A minibinder for a UspA domain protein

The target is a UspA domain-containing protein from Thermoplasmata. The site is a largely hydrophobic patch around its C-terminal strand, bordered by a helix and by loops carrying charged residues.

Target sequence: MKILIAYDGSDSSKKAVELVSKIVKSGDEVVLLTVIPAELLSSTFTKMLLPTIDLSSVAKDSSFKERAEETLREAAKKIENKVAKVETVVETGDPADEILVTAKSKACDLIVVGYKGYGREGRFLIGSVTDKVVRHAYCSVMVVR

Starting binder, 92 residues: NPRPERNRRYLERTYARLAARMEAVTGGSGAASLAYEIDGEIATLVFENVIAVLPATIDLDDEEFARYLDYFAETVRRLLDLMEREIEEARQ

Structure prediction before any mutation:
Amino acid sequence: MKILIAYDGSDSSKKAVELVSKIVKSGDEVVLLTVIPAELLSSTFTKMLLPTIDLSSVAKDSSFKERAEETLREAAKKIENKVAKVETVVETGDPADEILVTAKSKACDLIVVGYKGYGREGRFLIGSVTDKVVRHAYCSVMVVR
Amino acid sequence: NPRPERNRRYLERTYARLAARMEAVTGGSGAASLAYEIDGEIATLVFENVIAVLPATIDLDDEEFARYLDYFAETVRRLLDLMEREIEEARQ
Repeated sequence: MKILIAYDGSDSSKKAVELVSKIVKSGDEVVLLTVIPAELLSSTFTKMLLPTIDLSSVAKDSSFKERAEETLREAAKKIENKVAKVETVVETGDPADEILVTAKSKACDLIVVGYKGYGREGRFLIGSVTDKVVRHAYCSVMVVR
Repeated sequence: NPRPERNRRYLERTYARLAARMEAVTGGSGAASLAYEIDGEIATLVFENVIAVLPATIDLDDEEFARYLDYFAETVRRLLDLMEREIEEARQ
């Protein structure tokens, strides 16, 4: 089974990696994907703070990618000895679109995404990224809380 | 895709097998819960802190739907096997 895990370093994405690491089999393949939101790089707040923040960090997409790749390598260590292959991928763009595109291009059988908080009264609430992935996925989506 | 009836029946059979496995693992204690829902072209299967969502009819033929449902069902079986191991370890 080839499994894509969307990983942003949040608690829910860390739980997703941990859960998958406990259930994978040696014949499985895993794709760990981090999406750097394009809005993060061009937000009004970020533009306002450019002169006062580490300009090399904000002005260069490679700095965000290097940090994301480092974080993905640490997550990959939890899985890589349990499966046939782990691949780390960093993309920039809309998180839902990049998850869907990467899953299809890598021929993934399952998409694993994190959950975005509870609604009122503790009912399960799917975030906007997760909702879009679910609505447009060609394969099963597993949402981890 | 004009196949929602066939996909619904396959989901229901798959749910029944998973529910039987869950009952066997938990002994009917309520330590886990499994539910499913079909809403238009989306099938939702909920097991504990995990929600699997299947595109029930979108652009999948019957064999493709069955294959992806089988991948999800395998995932749930692995979660139940993990739970069974954890229960066993807690008794030692």

All structures and binding changes here are computed, and none has been checked by measurement. Each candidate carries one substitution in the binder and is compared with the working design, the best one so far.

The binder's Arg78, on its second helix, lies against the target's Ile23 and Lys25, hydrogen bonds to the Ile23 backbone and forms a salt bridge with Asp28. Is R78H a gain, a loss or a wash? It is a large predicted loss, with no reliable binding pose. Histidine is short and mostly uncharged, so it probably cannot replace the salt bridge.

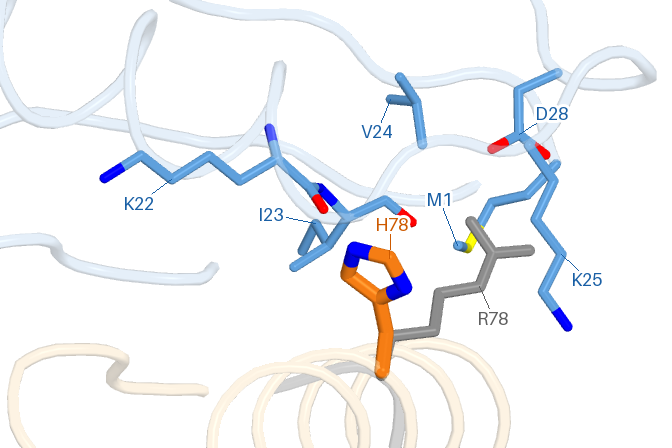
Overlay of R78H near the target's Ile23, Lys25 and Asp28, with the old side chain gray, the new one orange and target residues blue. The close-ups each come from a single predicted structure, whose polar contacts are dashed; a bond that most other predictions lack is treated as absent in the text.

The binder's Val50, in a loop, rests on the target's Met142. Does V50L hold on as well as before? No, it is predicted to hold far less well, and no convincing complex emerges. A longer hydrophobic side chain may crowd this spot.

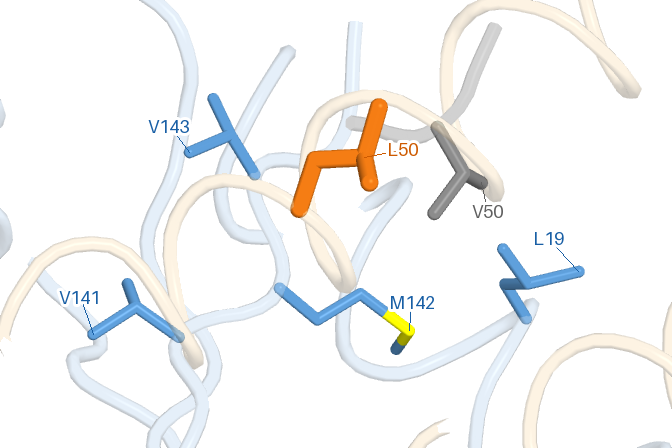
Overlay of V50L near the target's Leu19 and Met142.

Tyr71, on the binder's second helix, touches the target's Met1 and Asp109. Imagine a version differing only by Y71H: how would its affinity compare? Its predicted affinity is higher. Histidine keeps both contacts and adds a hydrogen bond to Asp109, while the binder's Glu74 gains contact with Met1. The smaller polar ring seems to suit this acidic edge. Y71H enters the working design.

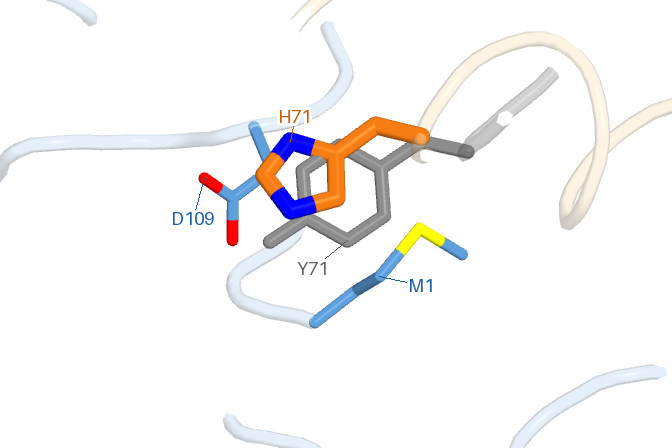
Y71H beside the target's Met1 and Asp109.

On the same helix, Tyr68 sits against the target's Tyr138 and Cys139. Is Y68R likely to harm binding? Yes, the predicted harm is severe. The binder shifts, and arginine finds no lasting partner. This arrangement may depend on the aromatic ring for support.

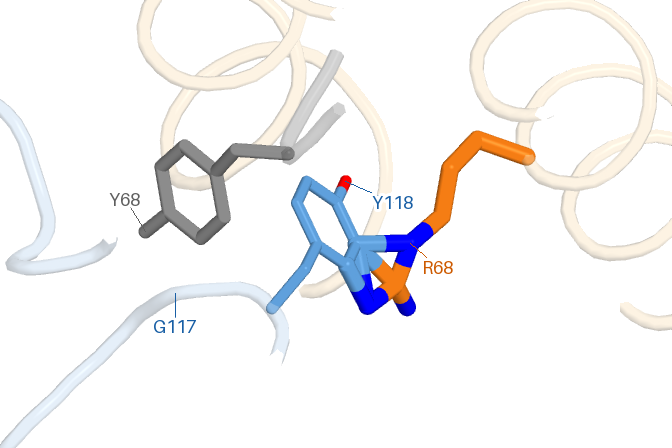
Overlay of Y68R with the target's Gly117 and Tyr118.

The binder's Arg78 now touches the target's Met1 as well as Ile23, Lys25 and Asp28. Does R78W improve binding? No, it is a steep predicted regression, without a dependable pose. Like histidine, tryptophan lacks arginine's flexible reach and positive charge, which suggests that bulk cannot stand in for them.

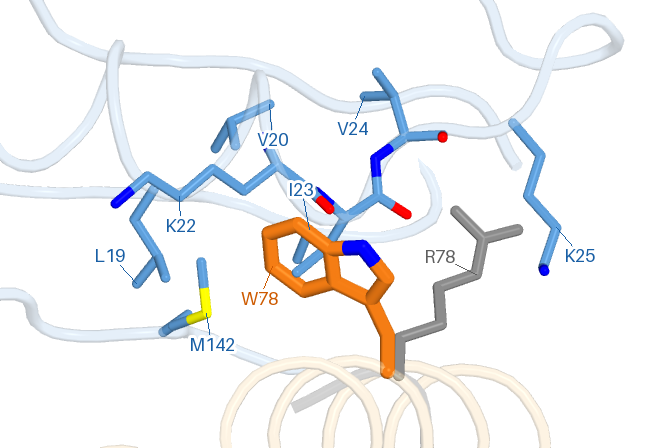
Overlay of R78W near the target's Ile23 and Lys25.

The binder's loop residue Ile51 leans on the target's Phe124 and pairs through its backbone with Val143. Does I51D enhance affinity over the working design? No, predicted affinity drops sharply, and the binder has no clear placement. Putting a charge against a hydrophobic ring is probably costly.

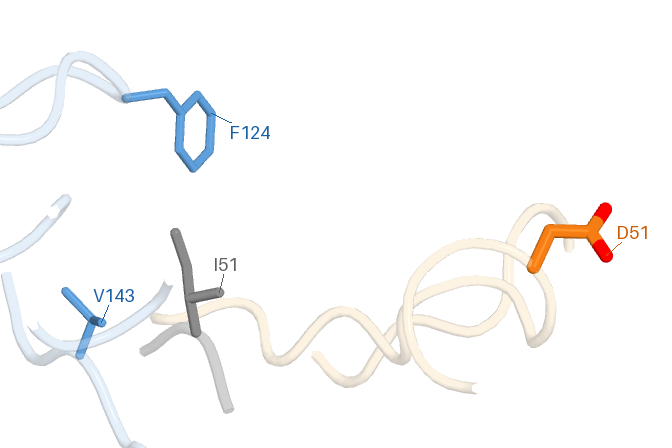
Overlay of I51D near the target's Phe124 and Val143.

The binder's Val50 now contacts the target's Leu19 and Met142. Is V50F a gain, a loss or a wash? The prediction is a heavy loss, with no trustworthy pose. Together with the leucine result, this suggests little room for a larger side chain tucked into this spot.

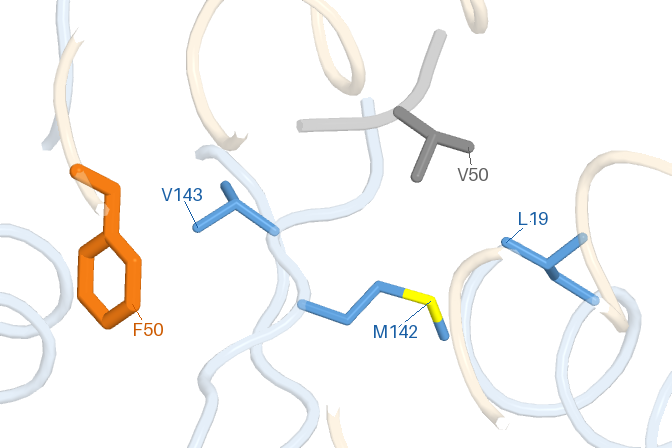
Overlay of V50F near the target's Leu19 and Met142.

Ala52, on the binder's third strand, only grazes the target's Val141 and Met142. Does A52R keep its grip? No, the modelled grip is much weaker and the pose is unresolved. A long, charged side chain may not fit so near the paired strands.

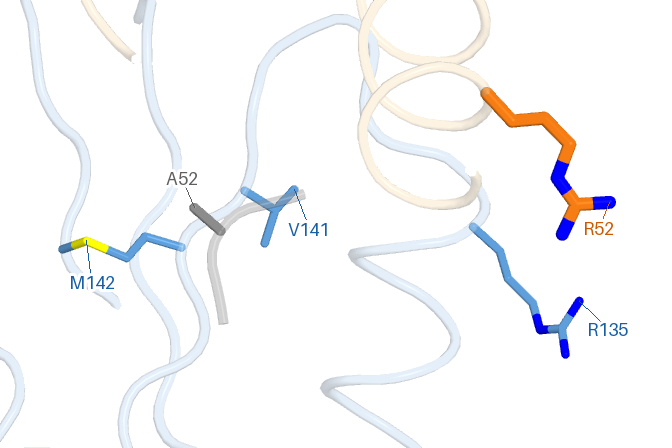
Overlay of A52R near the target's Arg135, Val141 and Met142.

Consider V50E, again replacing the binder valine that meets the target's Leu19 and Met142. How would its affinity compare? It is predicted to be far higher. The glutamate itself merely brushes the target's Arg145, but the strand pairing changes. The binder's Ile51 trades its backbone partner, Val143, for Arg145 and settles against Leu19. The binder's Asn49 gives up its hold on Arg145, while Glu48 gains a salt bridge to it.

Glutamate probably avoids the hydrophobic spot that leucine and phenylalanine would try to fill, favoring a strand that has slid along by two residues. V50E joins Y71H in the working design.

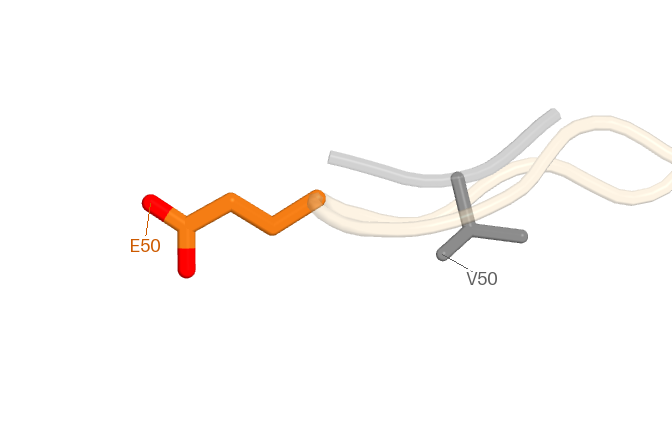
Overlay of V50E, with no target residue near enough to draw.

In this arrangement the binder's Tyr68 contacts the target's Tyr138, Cys139 and Ser140, and hydrogen bonds to the Cys139 backbone. Is Y68R likely to be harmful here? No, it is predicted to be about neutral, and tyrosine stays. Arginine lies against Tyr138 and hydrogen bonds to its backbone. The new strand pairing may make the binder less reliant on the ring than it was before.

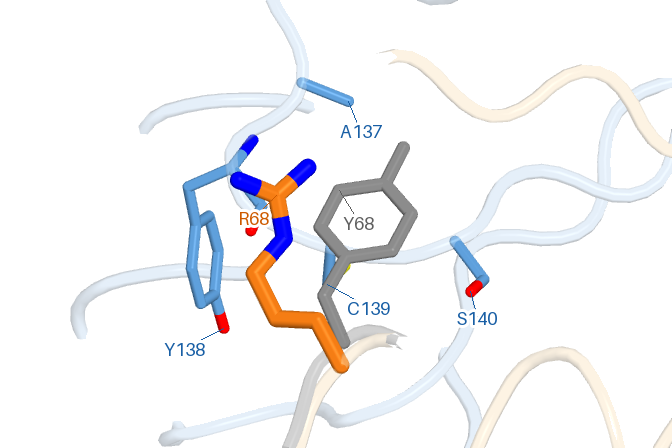
Y68R beside the target's Tyr138, Cys139 and Ser140.

Glu48, on the binder's second strand, rests against the target's Arg145 in a salt bridge. Is E48R an improvement? No, predicted binding is far worse. The new arginine has no stable contact, and the strand slips so that the binder's Glu50 and Ala52 pair with Arg145 and Val143. Turning attraction into repulsion probably dislodges it.

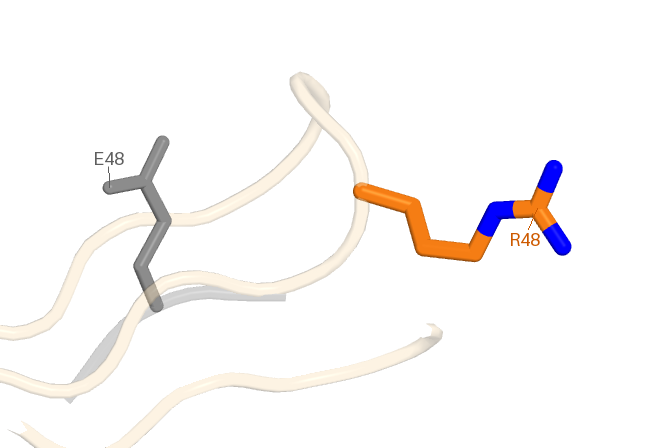
Overlay of E48R, with no target residue near enough to draw.

The binder's Ile51 now touches the target's Leu19 and pairs with the Arg145 backbone. Does I51Y enhance affinity? No, predicted affinity is comparable, so isoleucine remains. Tyrosine keeps both interactions. Unlike the aspartate tried in the earlier arrangement, it offers a broad nonpolar surface, which may be all this position needs.

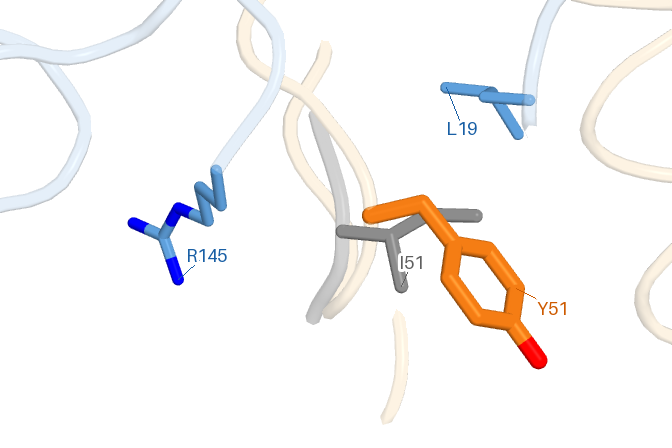
I51Y beside the target's Leu19 and Arg145.

Pro55, on the binder's third strand, meets the target's Val134. Is P55Q a gain, a loss or a wash? It is a predicted wash and is not kept. Glutamine retains that contact and, having the backbone NH that proline lacks, can pair with the target's Val141. The binder's Ala56 also reaches Ser140. Losing proline's rigidity may offset these additions.

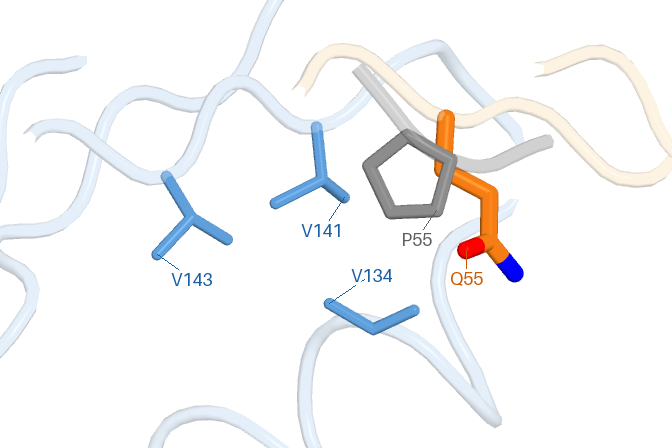
P55Q beside the target's Val134 and Val141.

The binder's Ala52 now sits on the target's Met142. Does A52L hold on as well as the working design? No, it is expected to bind much more weakly. The pose shifts: leucine meets the target's Phe124 and pairs with the Val143 backbone, while the binder's Glu48 and Ile51 lose their links to Arg145. The favored alignment seems to have room only for a small side chain here.

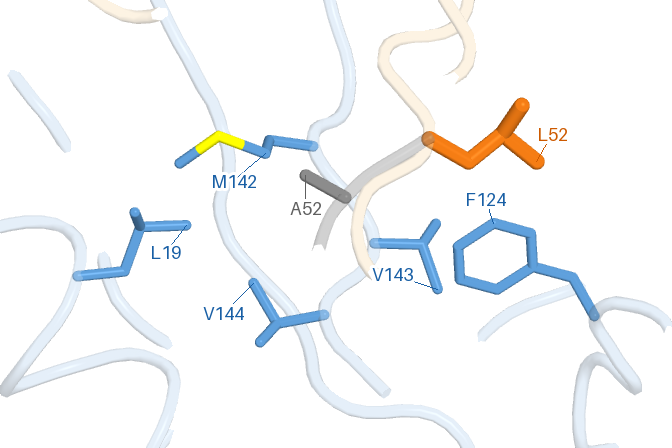
A52L among the target's Phe124, Met142 and Val143.

Now imagine A52R, replacing that same alanine on the target's Met142. How would affinity compare in this working design? Predicted affinity is far lower. The binder adopts a different pose, with arginine just skimming the target's Glu39. Every enlargement tried at this position fares badly, consistent with a shortage of space.

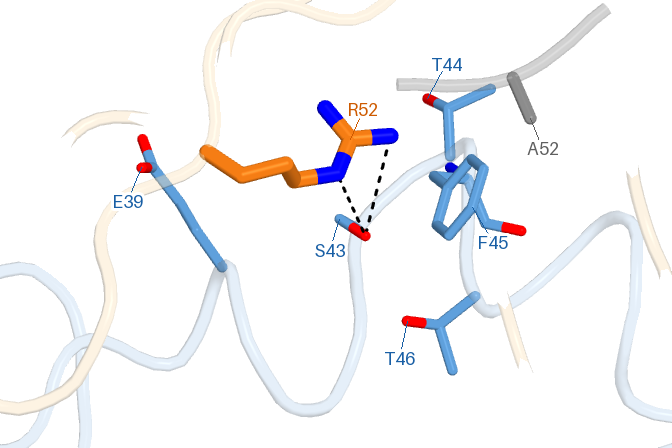
Overlay of A52R near the target's Glu39 and Phe45.

Glu86, late in the binder's second helix, makes only glancing contact with the target's Lys22. Is E86G likely to be harmful? Yes, the computed penalty is large, and no credible pose remains. So faint a contact hardly explains this. Glycine may destabilize the helix, or the negative charge may help at a distance.

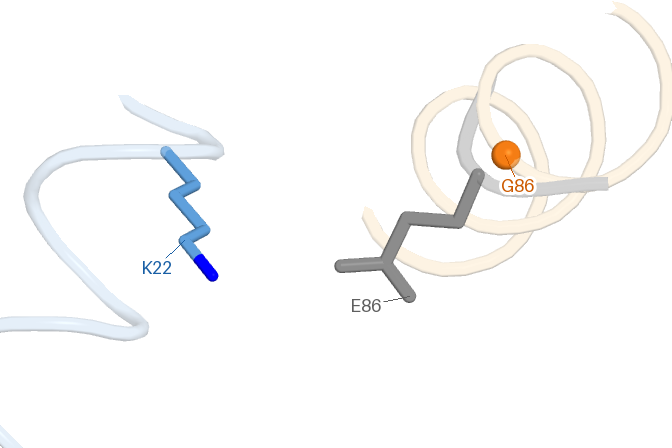
E86G near the target's Lys22.

Next door, the binder's Arg85 hydrogen bonds to the backbone of the target's Lys22. Does R85F improve binding? No, it is predicted to be neither better nor worse, and arginine stays. Phenylalanine makes no persistent contact, so this peripheral hydrogen bond appears dispensable.

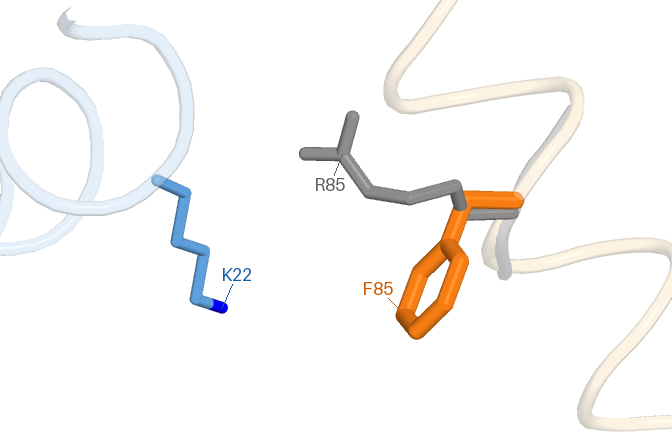
R85F near the target's Lys22.

Asn49, on the binder's second strand, scarcely reaches the target's Arg145. Does N49T enhance affinity? No, the prediction is roughly unchanged, and asparagine is retained. Residue 49 now hydrogen bonds to Arg145 through its backbone, but this apparently adds little.

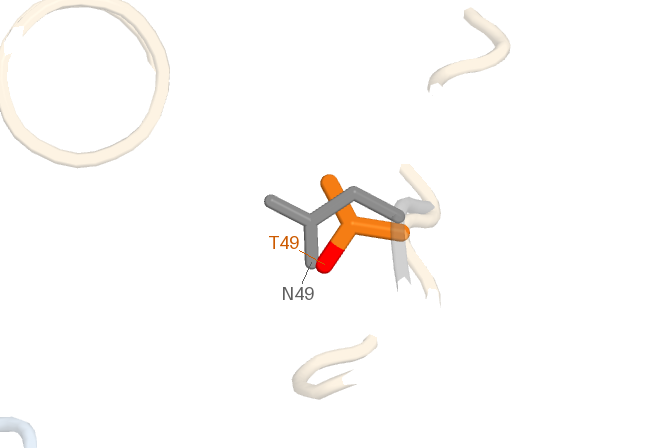
N49T, with no target residue near enough to draw.

The binder's His71 lies against the target's Met1 and Asp109. Is H71Y a gain, a loss or a wash? It is a large predicted loss, so histidine stays. Tyrosine touches the same residues, and the contacts alone do not explain the gap. The direction does agree with the earlier preference for histidine.

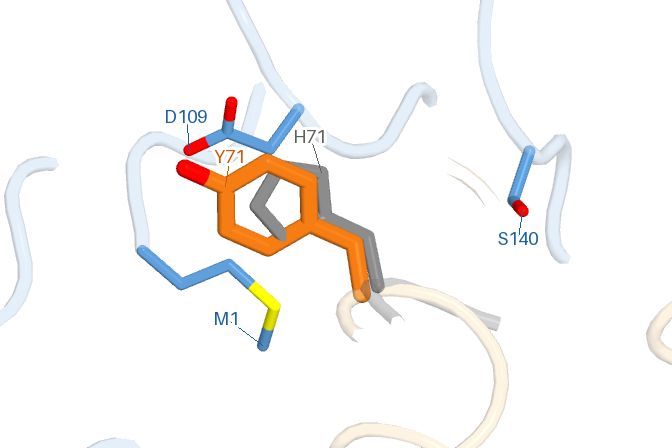
H71Y beside the target's Met1, Asp109 and Ser140.

The best design overall carries V50E and Y71H. It is predicted to bind far better than the starting binder, with a confidently modelled interface.

Final binder: NPRPERNRRYLERTYARLAARMEAVTGGSGAASLAYEIDGEIATLVFENEIAVLPATIDLDDEEFARYLDHFAETVRRLLDLMEREIEEARQ

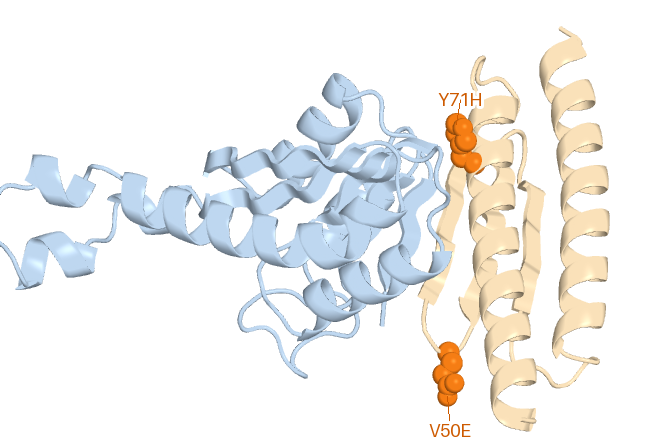
The final complex, with the target pale blue, the binder pale orange and the substituted side chains as orange spheres.

The predictions favor a binder strand that pairs with the target's C-terminal strand, with the backbones of binder residues 51 and 53 meeting Arg145 and Val143. That alignment is favored by glutamate at binder position 50, glutamate at 48 facing Arg145, and a small alanine at 52 over Met142. Position 51 accepts isoleucine or tyrosine against the target's Leu19.

On the binder's second helix, the predictions favor histidine at 71 beside the target's Met1 and Asp109, and arginine at 78 reaching Asp28 and the Ile23 backbone. The binder's Leu54, Leu79 and Leu82 cover hydrophobic surface around the target's Met142, Leu19 and Ile23, though none was varied. Binder positions 49, 55, 68 and 85 tolerate the changes tried in the final alignment.

The predictions disfavor a positive charge at binder position 48, larger hydrophobic residues at 50, aspartate at 51, bulk at 52, tyrosine at 71, rings at 78 and glycine at 86.